Designing a minibinder for a fungal glyoxalase-family protein

The target is a glyoxalase/fosfomycin resistance/dioxygenase domain-containing protein from Fungi.

Target sequence: MAQLQPKKPQSFSGINHLKLPCHDILETGRFYETIFPMTRILQYNHYTPDHKLFAIMLTHEPTKLIIELRHVPGQAEAQKGWDPITWGVGTRADLEEWGMWLDGHAVKRSKIFTGIKGWVMACEDPDGRIVRLYVEDEDHEWTDHPDQDEYWLGTIVANPTQES

Starting binder: MKSFIKAAVKFLEELVENGDLTEKQKLQIKTMADYFEDKYDVDDEDVEYTEEMIDAVVKQAKGFPMIDMDKFKQFAQEKGNQ

Structure prediction before any mutation:
Amino acid sequence: MAQLQPKKPQSFSGINHLKLPCHDILETGRFYETIFPMTRILQYNHYTPDHKLFAIMLTHEPTKLIIELRHVPGQAEAQKGWDPITWGVGTRADLEEWGMWLDGHAVKRSKIFTGIKGWVMACEDPDGRIVRLYVEDEDHEWTDHPDQDEYWLGTIVANPTQES
Amino acid sequence: MKSFIKAAVKFLEELVENGDLTEKQKLQIKTMADYFEDKYDVDDEDVEYTEEMIDAVVKQAKGFPMIDMDKFKQFAQEKGNQ
């Protein structure tokens, strides 16, 4: 009888989709569709057995990213201020353009601050969830100081004050 | 002619009211119609729809097998030209 040699399966395609709890899936859906380059997938709407819309799906087709917004108000409240997602962006100039875009839509955001391999900006979605935008910079150095920016630990102040 | 998306929404609403659909299918079509009404502001007479917007509406509707896509497109084109 041949010796059994189990090994770790290698069939793995990365993240199929992300799930985000929401107070109001239509409001949050409009936010991700308006602010980010995402599109609804209406045929993948989720309905409860008693015929209520429970979840909606959005995609960014070029990257095949899919997010699912679920109506789970209690979990959404529990996740308020949590920082589950960092989106990649192309260049520092792109990140600065994102900042201007977010400001134009009155979306709460951090300053651009240092990360380990590049630059980071955090923003807030309608459920109070923190979403980061990150650009890698091959020449970036993080070695000198721990980042003391209040957003480094995944926290956004509701009304950012003046720097002093 | 420029009312393609408004006519498409009307087709979907009529399908919900008069079509031979299950309750789940009615819900799916109604939520799609509501989404289009909101996203494309179909009651605003000043809104012009691009071909990209029309293509997006058609693409979404193709995902629903209970929609006869030939009738959907024909109705929206004919009523959109009024």
């Amino acid at each position: 009888m041949a010796q059994l040699q189990p090994k770790k399966p290698q069939s793995f395609s990365g993240i199929n989709h992300l799930k985000l709890p929401c107070h109001d899936i239509l409001e949050t859906g409009r936010f991700y569709e308006t602010i980010f380059p995402m599109t609804r997938i209406l045929q993948y709407n989720h309905y409860t057995p008693d015929h209520k819309l429970f979840a909606i799906m959005l995609t960014h087709e070029p990257t095949k990213l899919i997010i699912e917004l679920r109506h789970v108000p209690g979990q959404a409240e529990a996740q308020k201020g949590w920082d589950p997602i960092t989106w990649g962006v192309g260049t520092r100039a792109d990140l600065e353009e994102w900042g201007m875009w977010l400001d134009g839509h009155a979306v709460k955001r951090s300053k651009i601050f240092t990360g380990i391999k590049g630059w980071v900006m955090a923003c807030e979605d309608p459920d109070g969830r923190i979403v980061r935008l990150y650009v890698e910079d091959e020449d970036h150095e993080w070695t000198d100081h721990p980042d003391q920016d209040e957003y480094w630990l995944g926290t956004i102040v509701a009304n950012p004050t003046q720097e002093s | 002619m420029k009312s393609f998306i408004k006519a498409a929404v009307k087709f979907l609403e009529e399908l919900v009211e008069n079509g031979d659909l299950t309750e789940k299918q009615k819900l799916q079509i109604k939520t799609m119609a509501d989404y289009f009404e909101d996203k494309y502001d179909v009651d605003d007479e000043d809104v012009e729809y691009t071909e990209e917007m029309i293509d997006a509406v058609v693409k979404q509707a193709k995902g629903f097998p209970m929609i006869d896509m030939d009738k959907f497109k024909q109705f929206a084109q004919e009523k959109g030209n009024q």

All structures and changes in binding described here come from a prediction model, and none has been measured in the lab.

Q: How does the starting binder fare with tryptophan in place of Met32 and tyrosine in place of Gln60?

A: It is far inferior by the score, and the starting design remains the parent. There, Met32 in helix 2 and Gln60 in helix 3 rest against target Leu42, and Gln60 hydrogen-bonds to the target backbone at Arg40 and Leu42. The mutant cannot be placed reliably on the target, perhaps because the larger rings do not fit.

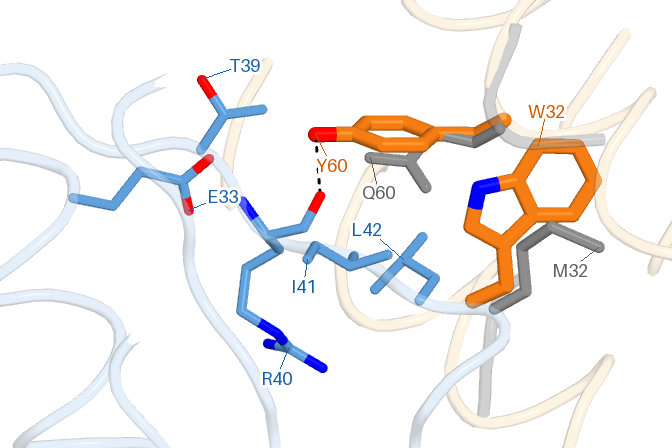
Tyrosine replaces Gln60 and tryptophan replaces Met32 near target Arg40 and Leu42, with old side chains gray, new ones orange and target residues blue. Only one of the repeated predictions is pictured each time, with dashes for its possible hydrogen bonds; the text follows the consensus of the predictions, so the two can differ.

Q: What about leucine in place of Gln60, alone?

A: This is predicted to be severely damaging and is dropped. Again no dependable binding arrangement emerges. Leucine is close to glutamine in size but has no amide, which suggests that the hydrogen bonds to the target backbone are what matter.

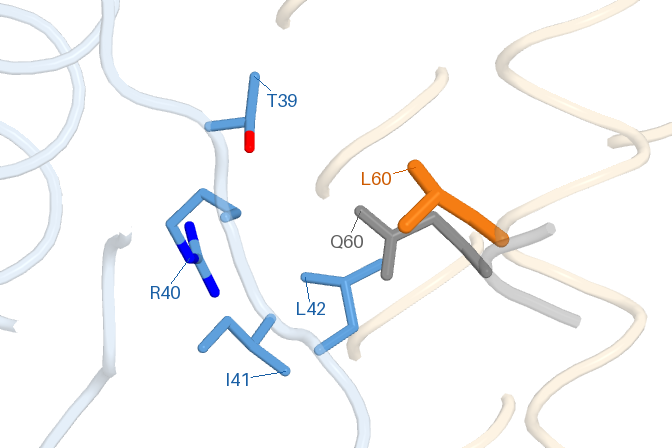
Leucine replaces Gln60 beside target residues Thr39 to Leu42.

Q: What happens with tyrosine in place of Gln60, glutamate in place of Lys62 and alanine in place of Gly80?

A: The design is a much poorer predicted binder, so the parent stays. Its position on the target is uncertain. Binder residues Lys62 and Gly80 have no consistent target contact in the parent, making the loss of Gln60 the likeliest cause.

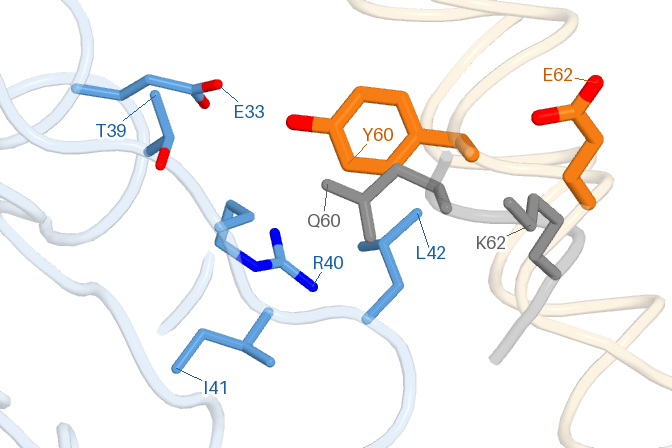
Tyrosine replaces Gln60 and glutamate replaces Lys62, with target Arg40 and Leu42 shown.

Q: How do leucine in place of Lys24 and glutamate in place of Asp38 perform?

A: The pair is computed to be favorable, and this design becomes the parent. In helix 2, Lys24 only grazes target His51, whereas Leu24 lies against target Tyr47, a suitable partner for a nonpolar side chain. Glu38 keeps the salt bridge that aspartate makes with target Arg30. The new packing plausibly explains the gain, though neither mutation is tested alone.

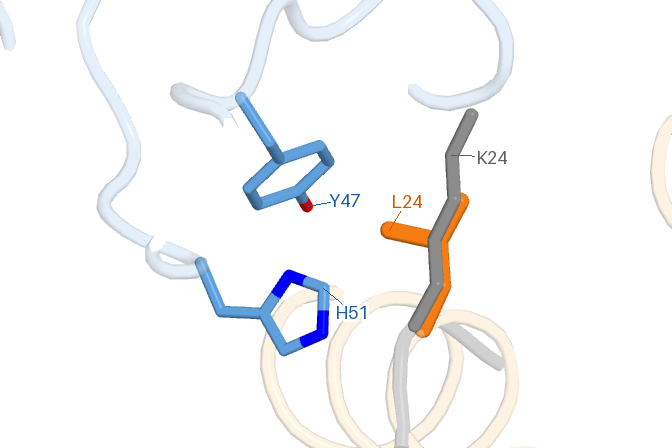
Leucine replaces Lys24 near target Tyr47 and His51.

Q: What is the effect of arginine in place of Lys39?

A: It is predicted to be tolerated, with no clear change, and is not adopted. Either residue forms a salt bridge from helix 2 to target Glu33. Arginine also packs against that glutamate, apparently to little benefit.

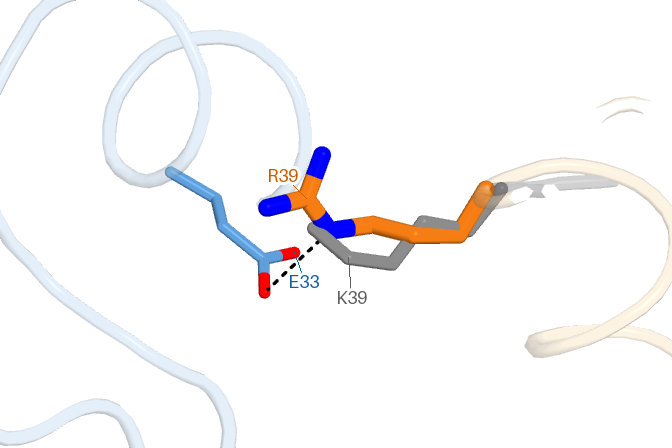
Arginine replaces Lys39 next to target Glu33.

Q: And phenylalanine in place of Met32?

A: The design is inferior by the score, so methionine stays. Both side chains touch target Leu42, and the contacts alone do not explain the difference. A flexible chain may fit here more easily than a rigid ring.

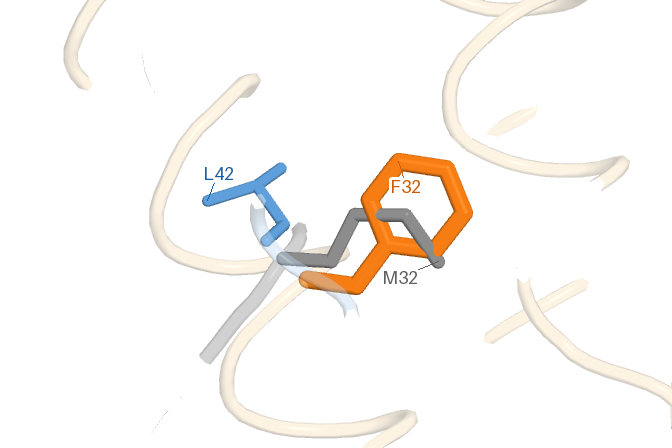
Phenylalanine replaces Met32 beside target Leu42.

Q: What comes of valine in place of Leu27, methionine in place of Gln28 and asparagine in place of Asp41?

A: Together they give a better predicted binder, the new parent. In helix 2, Met28 packs against target Tyr47, which Gln28 only brushes in the previous parent. Val27 keeps leucine's contact with Tyr47 but not with target His51, and binder Thr31 loses its hydrogen bond to Tyr47. Binder loop position 41 makes no lasting contact either way. More nonpolar cover for the tyrosine may outweigh the losses, but no single mutation can be credited.

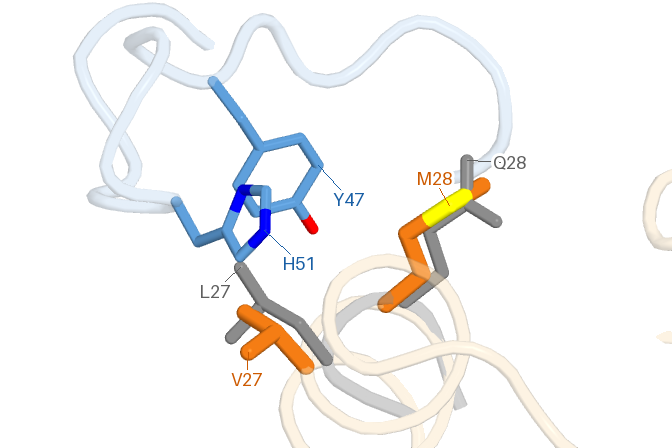
Valine replaces Leu27 and methionine replaces Gln28 near target Tyr47 and His51.

Q: How does leucine in place of Met32 fare?

A: It is computed to be unfavorable and is set aside. Leu32 still reaches target Leu42, but binder Phe36 and Gln60 no longer pack there. The branched side chain may disturb its neighbors in a way that methionine does not.

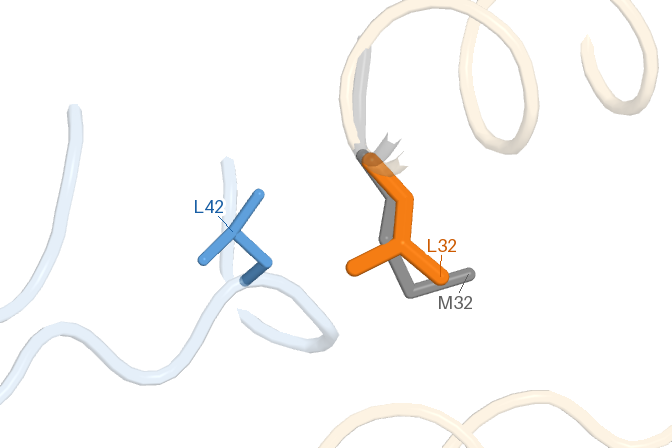
Leucine replaces Met32 beside target Leu42.

Q: What happens with lysine in place of Leu24 and leucine in place of Val27, both starting residues?

A: The reversal is predicted to be strongly damaging, so Leu24 and Val27 stay. The parent's Leu24 lies against target Tyr47 and His51, while lysine merely skims His51. Binder Leu27 regains contact with His51 and Thr31 its hydrogen bond to Tyr47, without making up the loss. This points to the value of nonpolar packing at position 24, although position 27 may contribute.

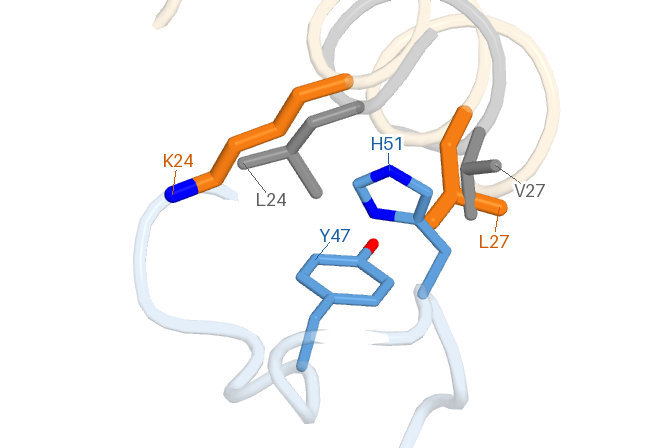
Lysine replaces Leu24 and leucine replaces Val27 near target Tyr47 and His51.

Q: What about proline in place of Phe36 and glutamate in place of Lys59?

A: This design is far inferior by the score and is discarded. Binder positions 36 and 32 both lose their packing against target Leu42, and position 59 in helix 3 loses its salt bridge to target Glu61. Added contacts from binder Thr31 to target Tyr47 and binder Glu38 to target Arg30 do not compensate. Proline may distort helix 2, and glutamate may repel Glu61; their shares cannot be separated.

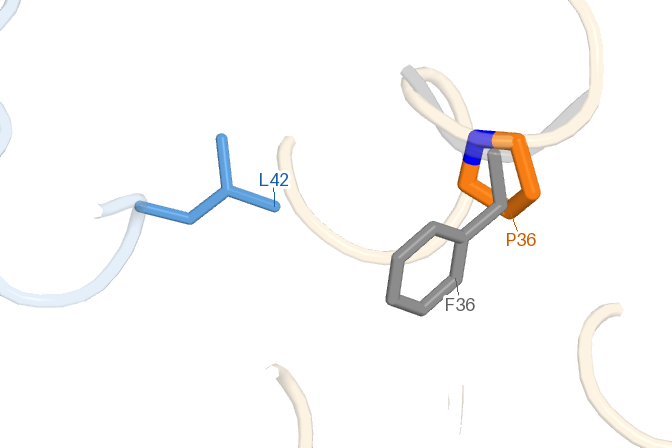
Proline replaces Phe36 near target Leu42.

Q: What is the effect of aspartate in place of Thr31?

A: It is predicted to be advantageous, and the design becomes the parent. Thr31, in helix 2, makes only glancing contact with target Asn45, Tyr47 and Leu53. Asp31 both packs against Tyr47 and hydrogen-bonds to it. A carboxylate is a good acceptor for a tyrosine hydroxyl, which probably accounts for the gain.

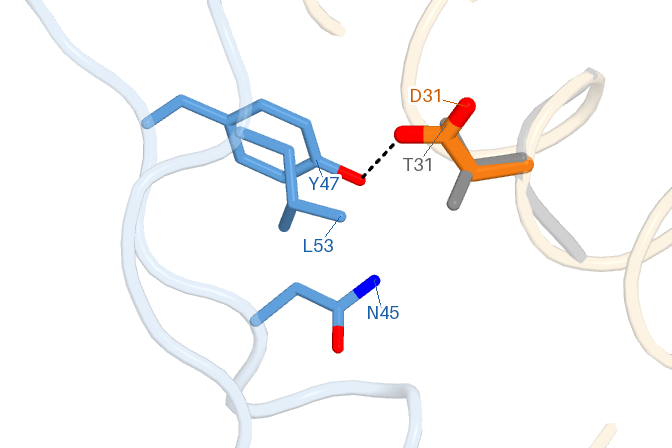
Aspartate replaces Thr31 near target Asn45, Tyr47 and Leu53.

Q: How do leucine in place of Met28 and tyrosine in place of Gln60 perform?

A: They make a much poorer predicted binder, and neither is kept. Leu28 preserves the contact with target Tyr47. Tyr60 touches target Leu42 but lacks glutamine's hydrogen bonds to the backbone, and binder Phe36 loses its packing on Leu42. Position 60 is again the main suspect.

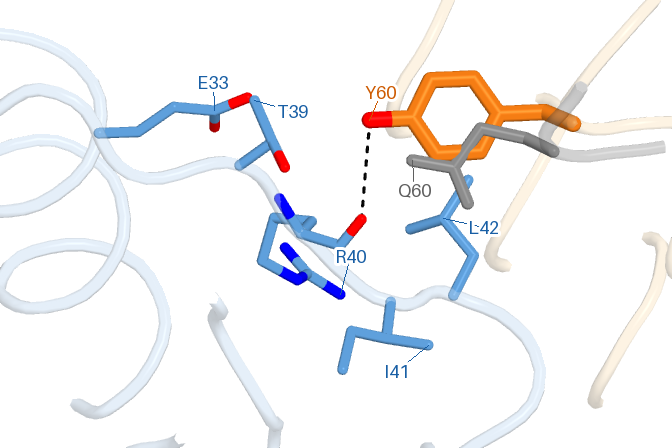
Tyrosine replaces Gln60, with target Glu33 and Thr39 to Leu42 shown.

Q: What comes of methionine in place of Gln60 and leucine in place of Phe64?

A: The pair is computed to be highly unfavorable, leaving the parent unchanged. Met60 rests on target Leu42 without bonding to the backbone. In a binder loop, Phe64 touches target Leu42 and Gln43, but the smaller leucine reaches only Gln43. Elsewhere, binder Asp31 stops packing against target Tyr47, and binder Lys39 gains packing against target Glu33. Either mutation could contribute to the drop.

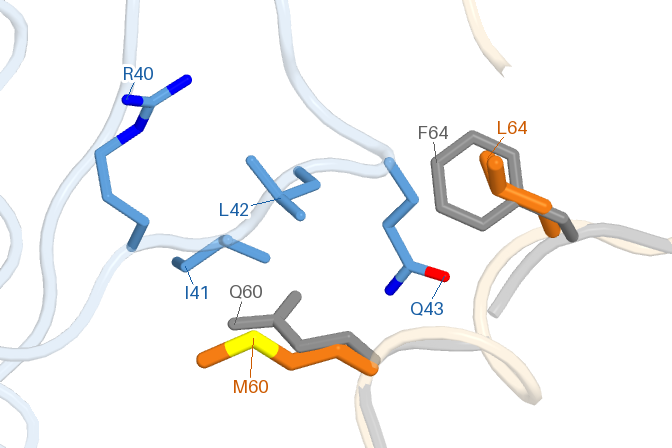
Methionine replaces Gln60 and leucine replaces Phe64 beside target residues Arg40 to Gln43.

Q: And phenylalanine in place of Gln60, again with leucine in place of Phe64?

A: By the score, this design is also far inferior, and it is dropped. Phe60 spreads over target Thr39, Arg40 and Leu42, but the backbone hydrogen bonds are gone, and binder positions 36 and 64 lose contact with Leu42. Broader packing at position 60 seems unable to offset these losses.

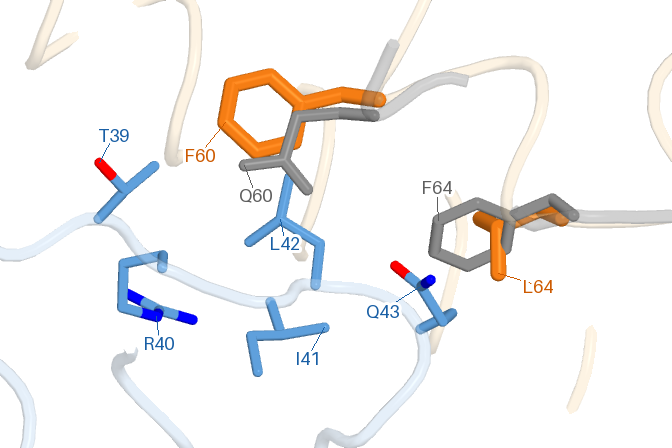
Phenylalanine replaces Gln60 and leucine replaces Phe64 beside target residues Thr39 to Gln43.

Q: How does aspartate in place of Met53 fare?

A: It is about level with the parent by the score and is not carried forward. Neither residue at this helix 3 position contacts the target consistently, which may be why the added charge matters little.

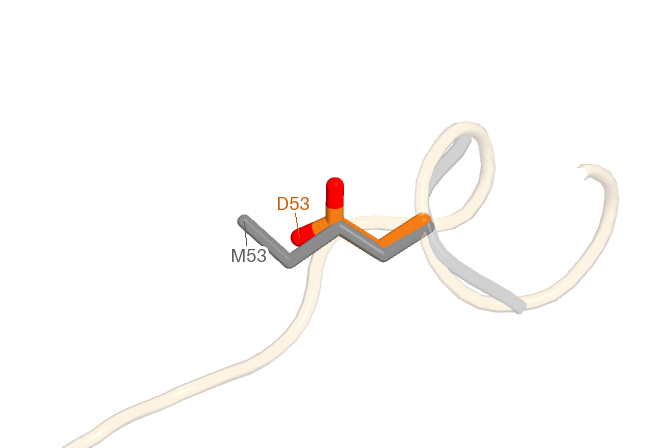
Aspartate replaces Met53, with no target residue near enough to show.

Q: What happens with phenylalanine in place of Met32 and tryptophan in place of Glu38?

A: The combination is predicted to be damaging, so the parent stands. Phe32 still meets target Leu42, while Trp38 trades the salt bridge with target Arg30 for packing against it. Since Phe32 alone is unfavorable in an earlier parent, the cost of that trade is unclear.

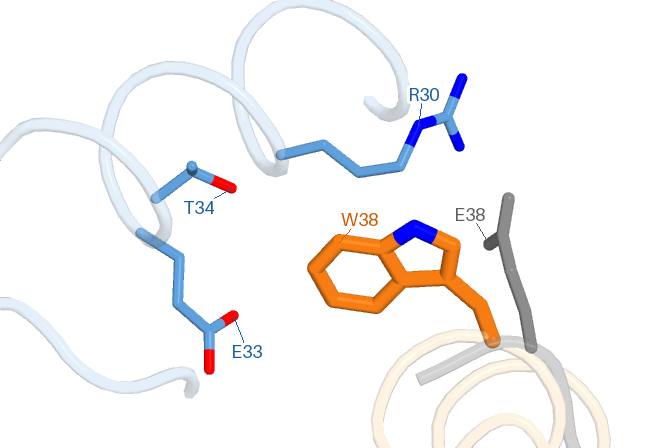
Tryptophan replaces Glu38 near target Arg30, Glu33 and Thr34.

Q: What about tyrosine in place of Phe4?

A: The mutation is computed to be roughly neutral and is not adopted. This helix 1 position has no stable target contact with either ring, so the added hydroxyl presumably finds no partner on the target.

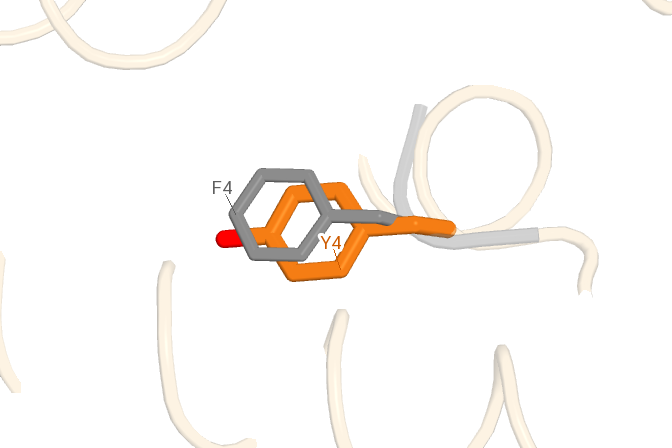
Tyrosine replaces Phe4, with no target residue close enough to draw.

The best design carries Leu24, Val27, Met28, Asp31, Glu38 and Asn41. It is a far better predicted binder than the starting design, and its interface is modelled with confidence.

Final binder: MKSFIKAAVKFLEELVENGDLTELQKVMIKDMADYFEEKYNVDDEDVEYTEEMIDAVVKQAKGFPMIDMDKFKQFAQEKGNQ

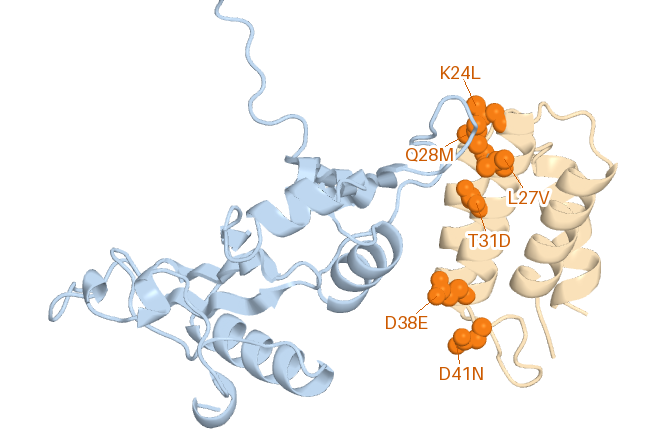
The final complex shows the target in pale blue and the binder in pale orange, with side chains that differ from the start as orange spheres.

The predictions favor a binder that holds two loop residues of the target, Leu42 and Tyr47. At Leu42, they favor binder Gln60, whose amide bonds to the target backbone, together with flexible Met32 and aromatic Tyr35, Phe36 and Phe64. At Tyr47, they favor nonpolar cover from binder Leu24, Val27 and Met28, plus a hydrogen bond with Asp31. Charges are matched along the target's helices: binder Glu38 pairs with target Arg30, binder Lys59 with target Glu61, and binder Lys39 or an arginine there with target Glu33, which also hydrogen-bonds to binder Tyr35.

Above all, the predictions argue against nonpolar or aromatic replacements for Gln60. They also disfavor leucine or phenylalanine in place of Met32, a joint return to Lys24 and Leu27, and proline at position 36 combined with a reversed charge at position 59.